Designing a nanobody against an ArsC/Spx/MgsR family protein

The target is an ArsC/Spx/MgsR family protein from Lactococcus petauri: MIKVYIRIGCTSCYNTIDWFEKYKIKIKIIDINDITKRDLITALSYTTNGTRDLVKQRNRVTNKSRNKLKLLNEMNFNEGLCYLKSNTDILRSPIVLDKEKIVVGYNRDELRMFLSPEYKKCIIH

The starting nanobody binder, numbered sequentially along its chain, is: QVQLVESGGGLVQAEGSLRLSCLVSGDTSSIFAMGWYRQAPGKQREFVARIYGDGVTKYADSVRGRFTISKDNSKKTLYLQMGSLQPEDTAVYYCRLLSTDSYWGQGTQVTVSS

The predicted pose of the binder on its target:
Amino acid sequence: MIKVYIRIGCTSCYNTIDWFEKYKIKIKIIDINDITKRDLITALSYTTNGTRDLVKQRNRVTNKSRNKLKLLNEMNFNEGLCYLKSNTDILRSPIVLDKEKIVVGYNRDELRMFLSPEYKKCIIH
Amino acid sequence: QVQLVESGGGLVQAEGSLRLSCLVSGDTSSIFAMGWYRQAPGKQREFVARIYGDGVTKYADSVRGRFTISKDNSKKTLYLQMGSLQPEDTAVYYCRLLSTDSYWGQGTQVTVSS
């Protein structure tokens, strides 16, 4: 099951949904503020740079969010995980997650990973 | 639980107009978007129009400029105003709610005679 974590008002989220609809790939759409601790752990396991890969860039956020990002940089894994769960506003959106891979943001090149033969077989029958 | 009931379908002449309605009942607090889809005989169900919670609309290229999606939150109703109808618009039209769980209506038939 492909989960797409979205935020209302997020153009990249809408473009990602449109991409999956265009290729007729079944997805589950979830409010990013409802992301579970289990799914955060799973998402982090697929990242190269841990929480940095899941959070907004400092130059693209409000002052409040910038302070949250600074605090996160000083945390260990367990502290950071709990912090993200309580501060979902600093997460990038969309987050596309399944049992094997992650795509963060609207990225057509990375989304092509979901055109694998496995997904093509499921779409057909 | 959420239920969707479409209405407003029927037979119409080419270049005519119809307005489809979708009455939404149940808990709508987690809705990200609402939309219309259609399925012609022998074809896969296809996207027609979507309206997101912030009011942003999206349309399939085949209907852009001819169809208008809107909603009335006080009546819990989604609308599709269809203008300049052509025979290729003939299909069963489905209402869909995009939430954590996706919900579909039963469909309403639209037939456009040549």

All structures and binding changes here are computed predictions, not measurements.

1. Problem: Would you keep or drop the Asp54Asn mutant, in the binder's CDR2? Solution: Drop it; predicted binding suffers badly. Asp54 lies against the target's Ile8 and Tyr14 and hydrogen bonds to that tyrosine. With Asn, the model cannot place the binder reliably. Since the two side chains are nearly the same shape, the carboxylate's charge or hydrogen bonding probably matters.

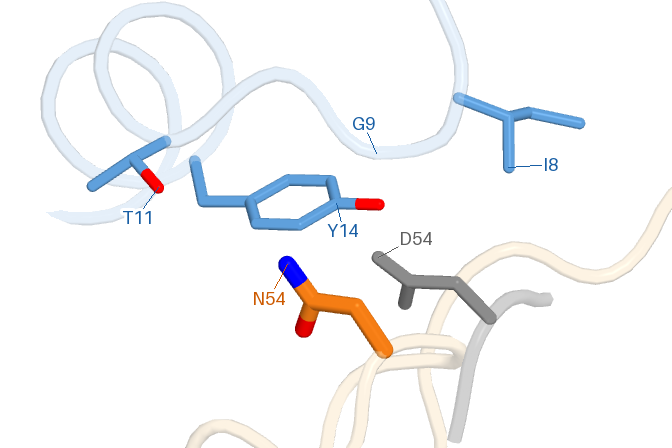
Asp54Asn near target Ile8, Gly9, Thr11 and Tyr14, with the old side chain gray, the new one orange and target residues blue. The close-ups each come from a single predicted structure, whose polar contacts are dashed; a bond that most other predictions lack is treated as absent in the text.

2. Problem: The claim is that Leu98Met, in CDR3, improves on the starting design. Agree or disagree? Solution: Agree; it is predicted to bind better, and it becomes the working design. Leu98 rests on the target's Ile29, whereas Met only grazes Ile17, Glu21 and Ile29. Elsewhere, binder Tyr52 gains a hydrogen bond to target Asp18, while binder Tyr37 stops pressing against target Glu21. Flexible Met may let the interface settle differently, but its own contacts do not explain the gain.

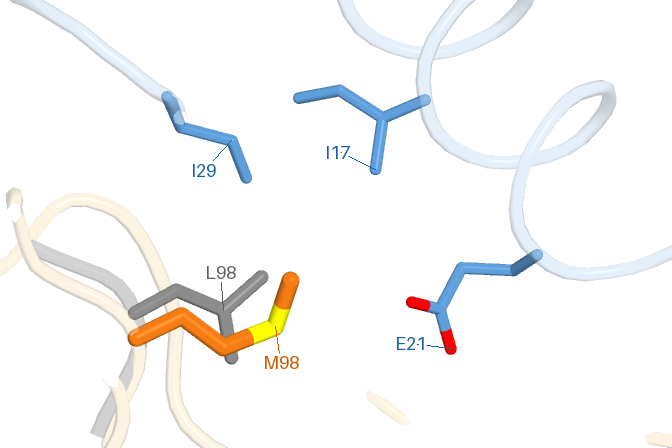
Leu98Met beside target Ile17, Glu21 and Ile29.

3. Problem: What happens to affinity when Tyr52Val is introduced into CDR2? Solution: Predicted affinity falls sharply. The binder's Tyr52 lies against target Tyr14 and hydrogen bonds to Asp18, both in a helix. The mutant has no dependable docked structure. Short, branched Val probably cannot reach the surface that the aromatic ring covers.

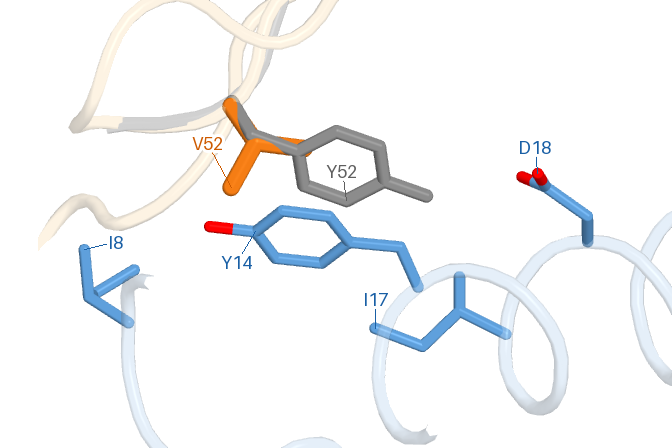
Tyr52Val laid onto the earlier design's pose, with target Ile8, Tyr14, Ile17 and Asp18.

4. Problem: How would Gly53Leu/Met98Leu/Ser99Asn, spanning CDR2 and CDR3, change the interaction? Solution: It is expected to weaken it. Binder position 53 still only brushes target Ile8, and position 99 only brushes Ile29. Leu98 settles back onto target Ile29, and binder Tyr52 loses its hydrogen bond to target Asp18. Undoing the helpful Leu98Met plausibly contributes, but the three effects cannot be separated. The working design keeps Met98.

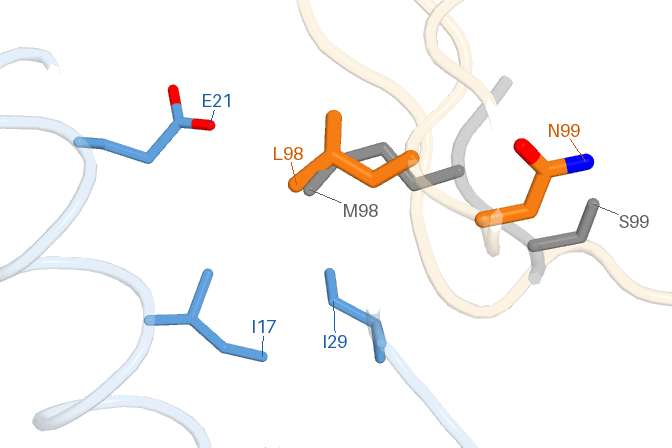
Met98Leu and Ser99Asn with target Ile17, Glu21 and Ile29.

5. Problem: Is Tyr52Trp, in CDR2, tolerated without loss of affinity? Solution: Yes, and predicted affinity even improves greatly. Trp gives up the hydrogen bond to target Asp18, but keeps the contact with Tyr14 and extends to Ile17. Taken with the Val result, this suggests that covering the helix's nonpolar face with a broad ring is worth more than that polar bond. Trp52 joins Met98 in the working design.

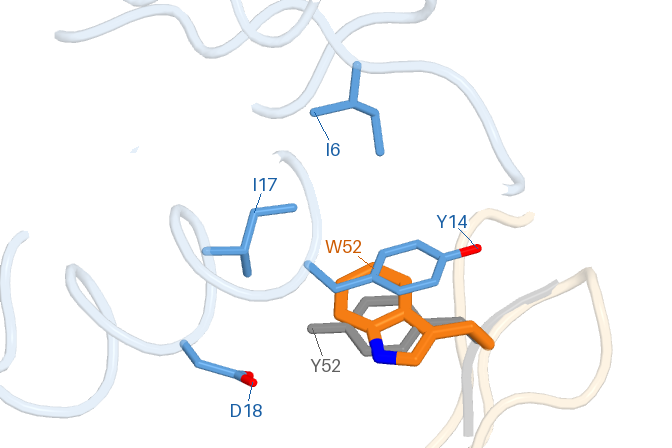
Tyr52Trp among target Ile6, Tyr14, Ile17 and Asp18.

6. Problem: Would you keep or drop the CDR2 mutant Lys58Asp? Solution: Drop it; modelled binding is far weaker. The binder's Lys58 lies against the target's Asp18, a positive side chain beside a negative one. The substitution puts two carboxylates close together, and their repulsion is the likely cause.

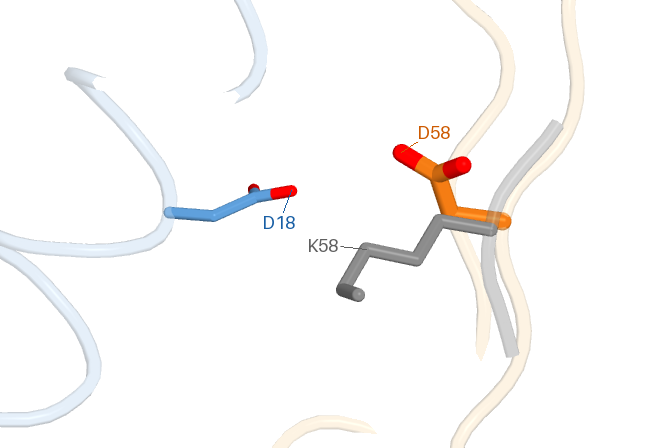
Lys58Asp next to target Asp18.

7. Problem: The claim is that Ile31Tyr, in CDR1, makes a better binder than the working design. Agree or disagree? Solution: Disagree; the prediction is about equal. Neither Ile nor Tyr at this binder position makes lasting contact with the target, so the added ring seems to have nothing to engage. Ile31 stays.

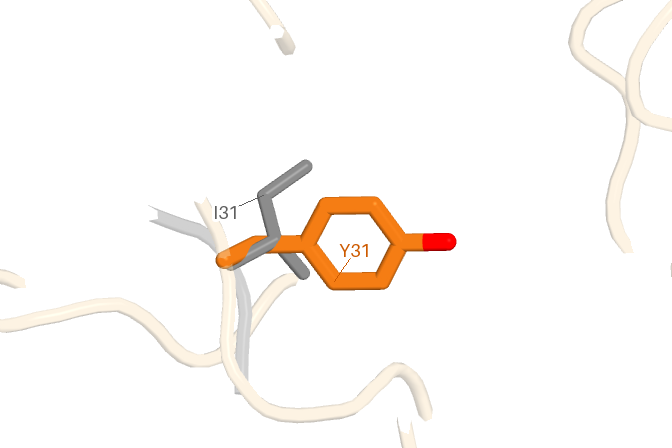
Ile31Tyr, with no target residue close enough to be drawn.

8. Problem: What happens to affinity when the binder's CDR2 receives Asp54Ser? Solution: Computed affinity drops steeply. In the working design, Asp54 still nestles against target Ile8 and Tyr14 and hydrogen bonds to Tyr14. With Ser, the binder's placement becomes uncertain. Ser can form hydrogen bonds, but it is shorter and, like Asn, uncharged, so polarity alone appears insufficient.

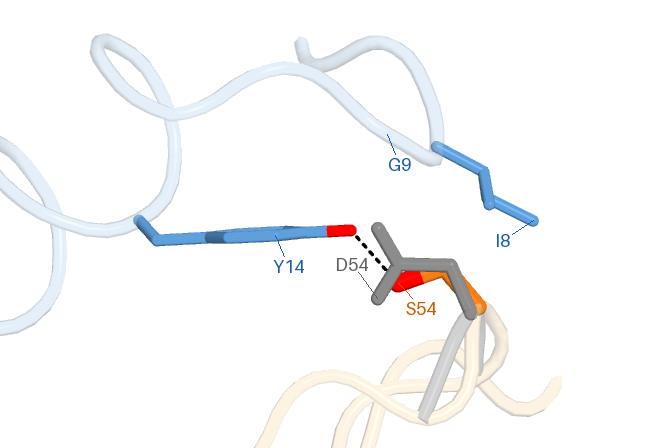
Asp54Ser near target Ile8, Gly9 and Tyr14.

9. Problem: How would Phe32Lys/Arg50Tyr/Trp52Tyr, across CDR1 and CDR2, change the interaction? Solution: The model expects it to be greatly weakened. In the working design, Phe32 covers target Ile6, Ile8, Ile29, Ile30 and Asp31, Arg50 forms salt bridges with Asp18 and Glu21, and Trp52 lies on Tyr14 and Ile17. The mutant yields no trustworthy complex. It brings a charge to a largely nonpolar patch, removes one from an acidic patch and reverses an earlier gain, so no single substitution can be blamed.

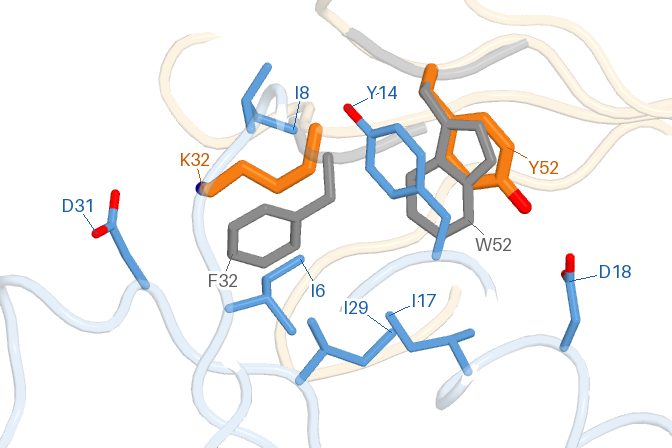
Phe32Lys and Trp52Tyr laid onto the earlier design's pose, with target Ile6, Ile8, Tyr14, Ile17, Asp18, Ile29 and Asp31.

10. Problem: Is the CDR2 substitution Asp54Phe tolerated without loss of affinity? Solution: No, the predicted loss is large. The target's Ile8 and Tyr14 might seem to invite a ring, but Phe cannot reproduce Asp54's hydrogen bond to Tyr14, and the model finds no convincing binding mode. Asn, Ser and Phe differ widely in size, yet all fare poorly, which points to the missing carboxylate as the shared cause.

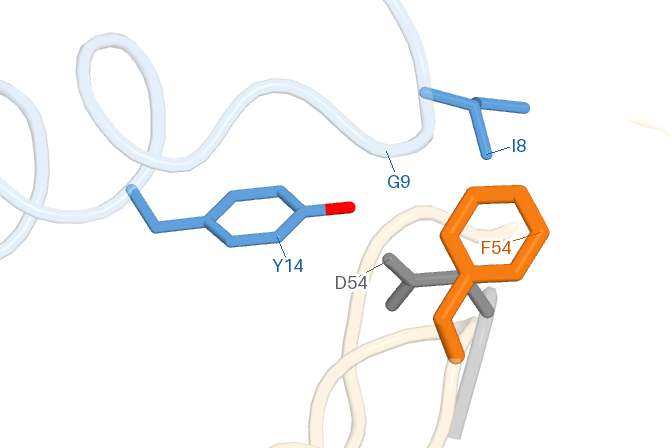
Asp54Phe near target Ile8, Gly9 and Tyr14.

11. Problem: Would you keep or drop Arg50Gly, in CDR2? Solution: Drop it; binding is predicted to be much worse. The binder's Arg50 pairs with both Asp18 and Glu21, which lie about a turn apart on the target helix. Gly has no side chain to offer them, and the mutant cannot be docked with confidence. Those salt bridges probably help anchor the binder, though Gly may also loosen its backbone.

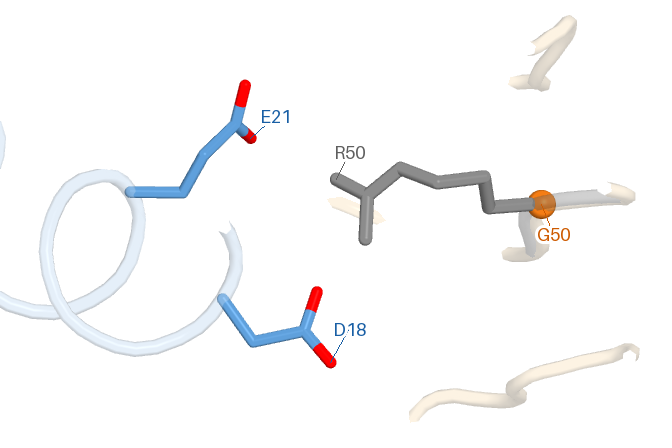
Arg50Gly laid onto the earlier design's pose, with target Asp18 and Glu21.

12. Problem: The claim is that Gly53Ala/Lys58Arg/Ser102Asp, in CDR2 and CDR3, outperforms the working design. Agree or disagree? Solution: Agree; modelled binding is better, and all three substitutions are carried forward. Ala53 sits against target Ile8, which Gly only skims. Where Lys58 simply lies against target Asp18, Arg adds a salt bridge to it, a hydrogen bond to Asn15 and packing against Tyr14. Binder position 102 has no persistent contact before or after. Elsewhere, the binder's Tyr37 and Phe47 gain packing against target Glu21 and its Trp52 reaches target Ile6, while its Thr100 loses packing against target Lys28. Arg's broad, charged tip and Ala's methyl group are plausible contributors, but neither is tested alone.

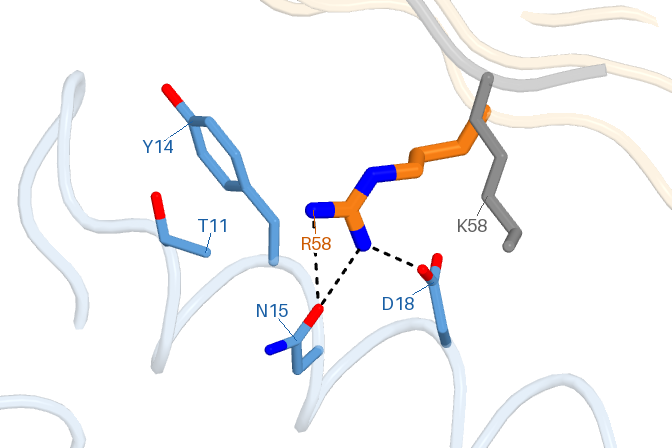
Lys58Arg with target Thr11, Tyr14, Asn15 and Asp18.

13. Problem: What happens to affinity when Arg50Lys is made in CDR2? Solution: Predicted affinity holds about steady. Lys preserves the salt bridges to target Asp18 and Glu21. The binder's Tyr37 and Phe47 lose their packing against target Glu21, and its Trp52 no longer meets target Ile6, at little apparent cost. Set beside Gly, this suggests that a long, positive side chain is what counts. The working design retains Arg50.

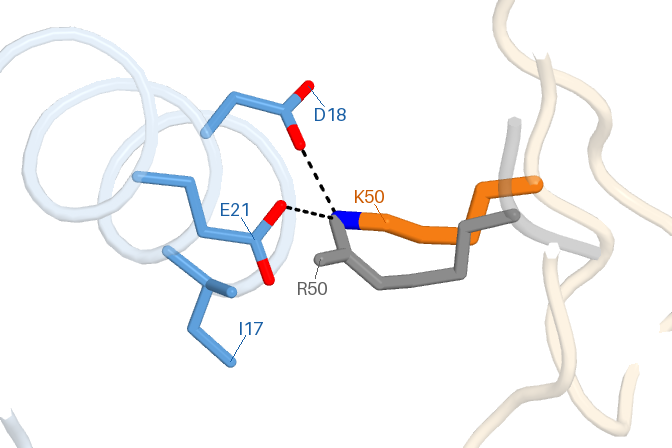
Arg50Lys with target Ile17, Asp18 and Glu21.

14. Problem: How would Phe32Asn, in CDR1, change the interaction? Solution: By the prediction, it would hardly change it. Phe32 spreads over target Ile6, Ile8, Ile29, Ile30 and Asp31, and Asn keeps only Ile6. Meanwhile, binder Arg50 gains contact with target Ile17, and binder Met98 with target Ile29. These may compensate, or the ring may contribute less than its footprint implies. Phe32 stays.

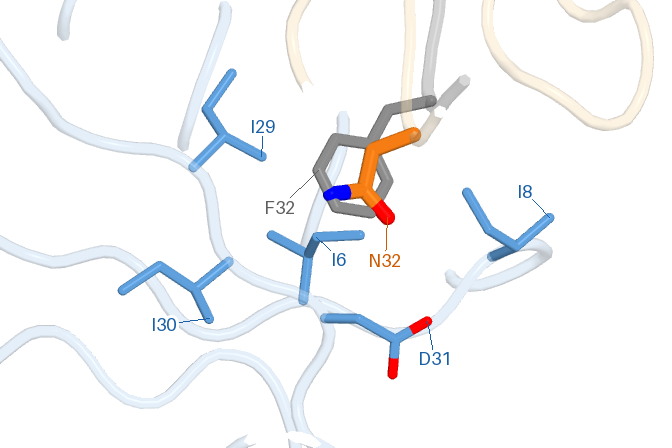
Phe32Asn with target Ile6, Ile8, Ile29, Ile30 and Asp31.

15. Problem: Is the CDR1 substitution Phe32Met tolerated without loss of affinity? Solution: Yes, with computed affinity essentially unchanged. Met covers target Ile6, Ile29, Ile30 and Asp31, giving up only Ile8, as suits a flexible, nonpolar chain on these mostly nonpolar strands. Since Asn is also tolerated, binder position 32 seems to need neither a ring nor extensive packing. The working design is unchanged.

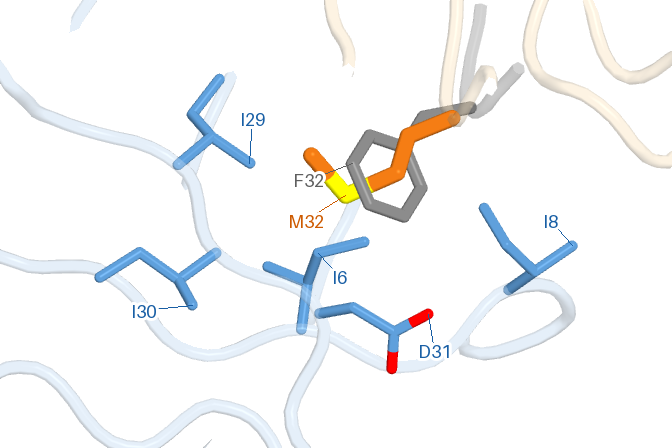
Phe32Met with target Ile6, Ile8, Ile29, Ile30 and Asp31.

16. Problem: Would you keep or drop Asp54Ser/Arg58Lys/Thr100Asn, in CDR2 and CDR3? Solution: Drop it; expected binding is far poorer. Asp54 now hydrogen bonds to the target's Gly9 backbone as well as Tyr14, and lies against Ile8 and Tyr14; Ser merely grazes Tyr14. Lys58 keeps the salt bridge to target Asp18 but loses Tyr14 and Asn15. Asn100 retains the backbone hydrogen bond to target Lys28 and adds bonds to Asp34 and the Asp31 backbone. The binder's Phe47, Trp52 and Val56 also lose their respective contacts with target Glu21, Ile6 and Tyr14. Asp54Ser is the likeliest cause, given its effect alone in mutant 8, and the new bonds do not rescue the design.

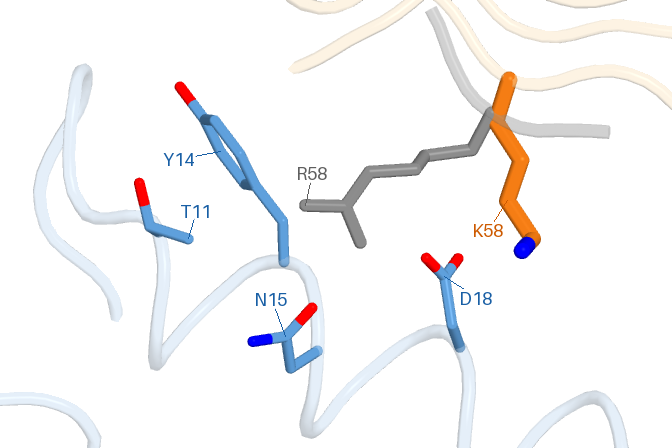
Arg58Lys with target Thr11, Tyr14, Asn15 and Asp18.

The best design overall is mutant 12, which carries Tyr52Trp/Gly53Ala/Lys58Arg/Leu98Met/Ser102Asp. Its interface is modelled with confidence, and it is predicted to bind far better than the starting design.

Its sequence is: QVQLVESGGGLVQAEGSLRLSCLVSGDTSSIFAMGWYRQAPGKQREFVARIWADGVTRYADSVRGRFTISKDNSKKTLYLQMGSLQPEDTAVYYCRLMSTDDYWGQGTQVTVSS

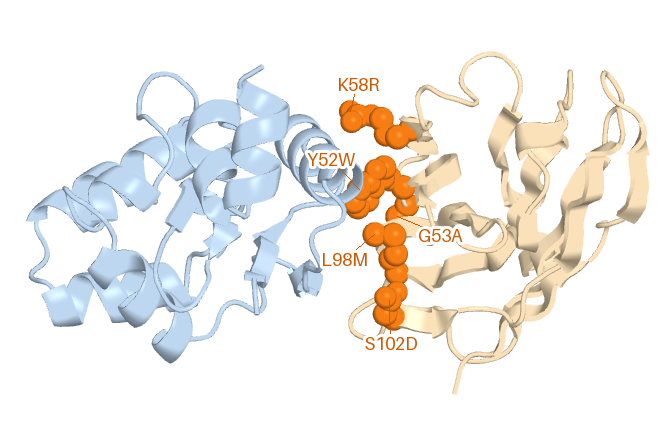
The final complex, with the target pale blue, the binder pale orange and side chains that differ from the start as orange spheres.

The predictions favor a binder whose CDR2 grips the target helix bearing Tyr14, Ile17, Asp18 and Glu21, along with the nearby loop at Ile8 and Gly9. On the binder, they favor a large aromatic residue at 52, with Trp the best tried, and Asp at 54 to hydrogen bond with target Tyr14 and Gly9. Facing the target's acidic pair, they favor Arg or Lys at 50 and a positive residue at 58. Arg58 and Ala53 belong to the best design, though their separate merits are unknown.

Met is preferred to Leu at binder position 98, for reasons the contacts leave unclear. The binder's Tyr37 and Arg96 also engage target Glu21 but are never varied, while positions 31 and 32 accept the single substitutions tried. The predictions argue against replacing Asp54, shrinking position 52, removing the positive side chain at 50, or placing a negative charge at 58 beside the target's Asp18.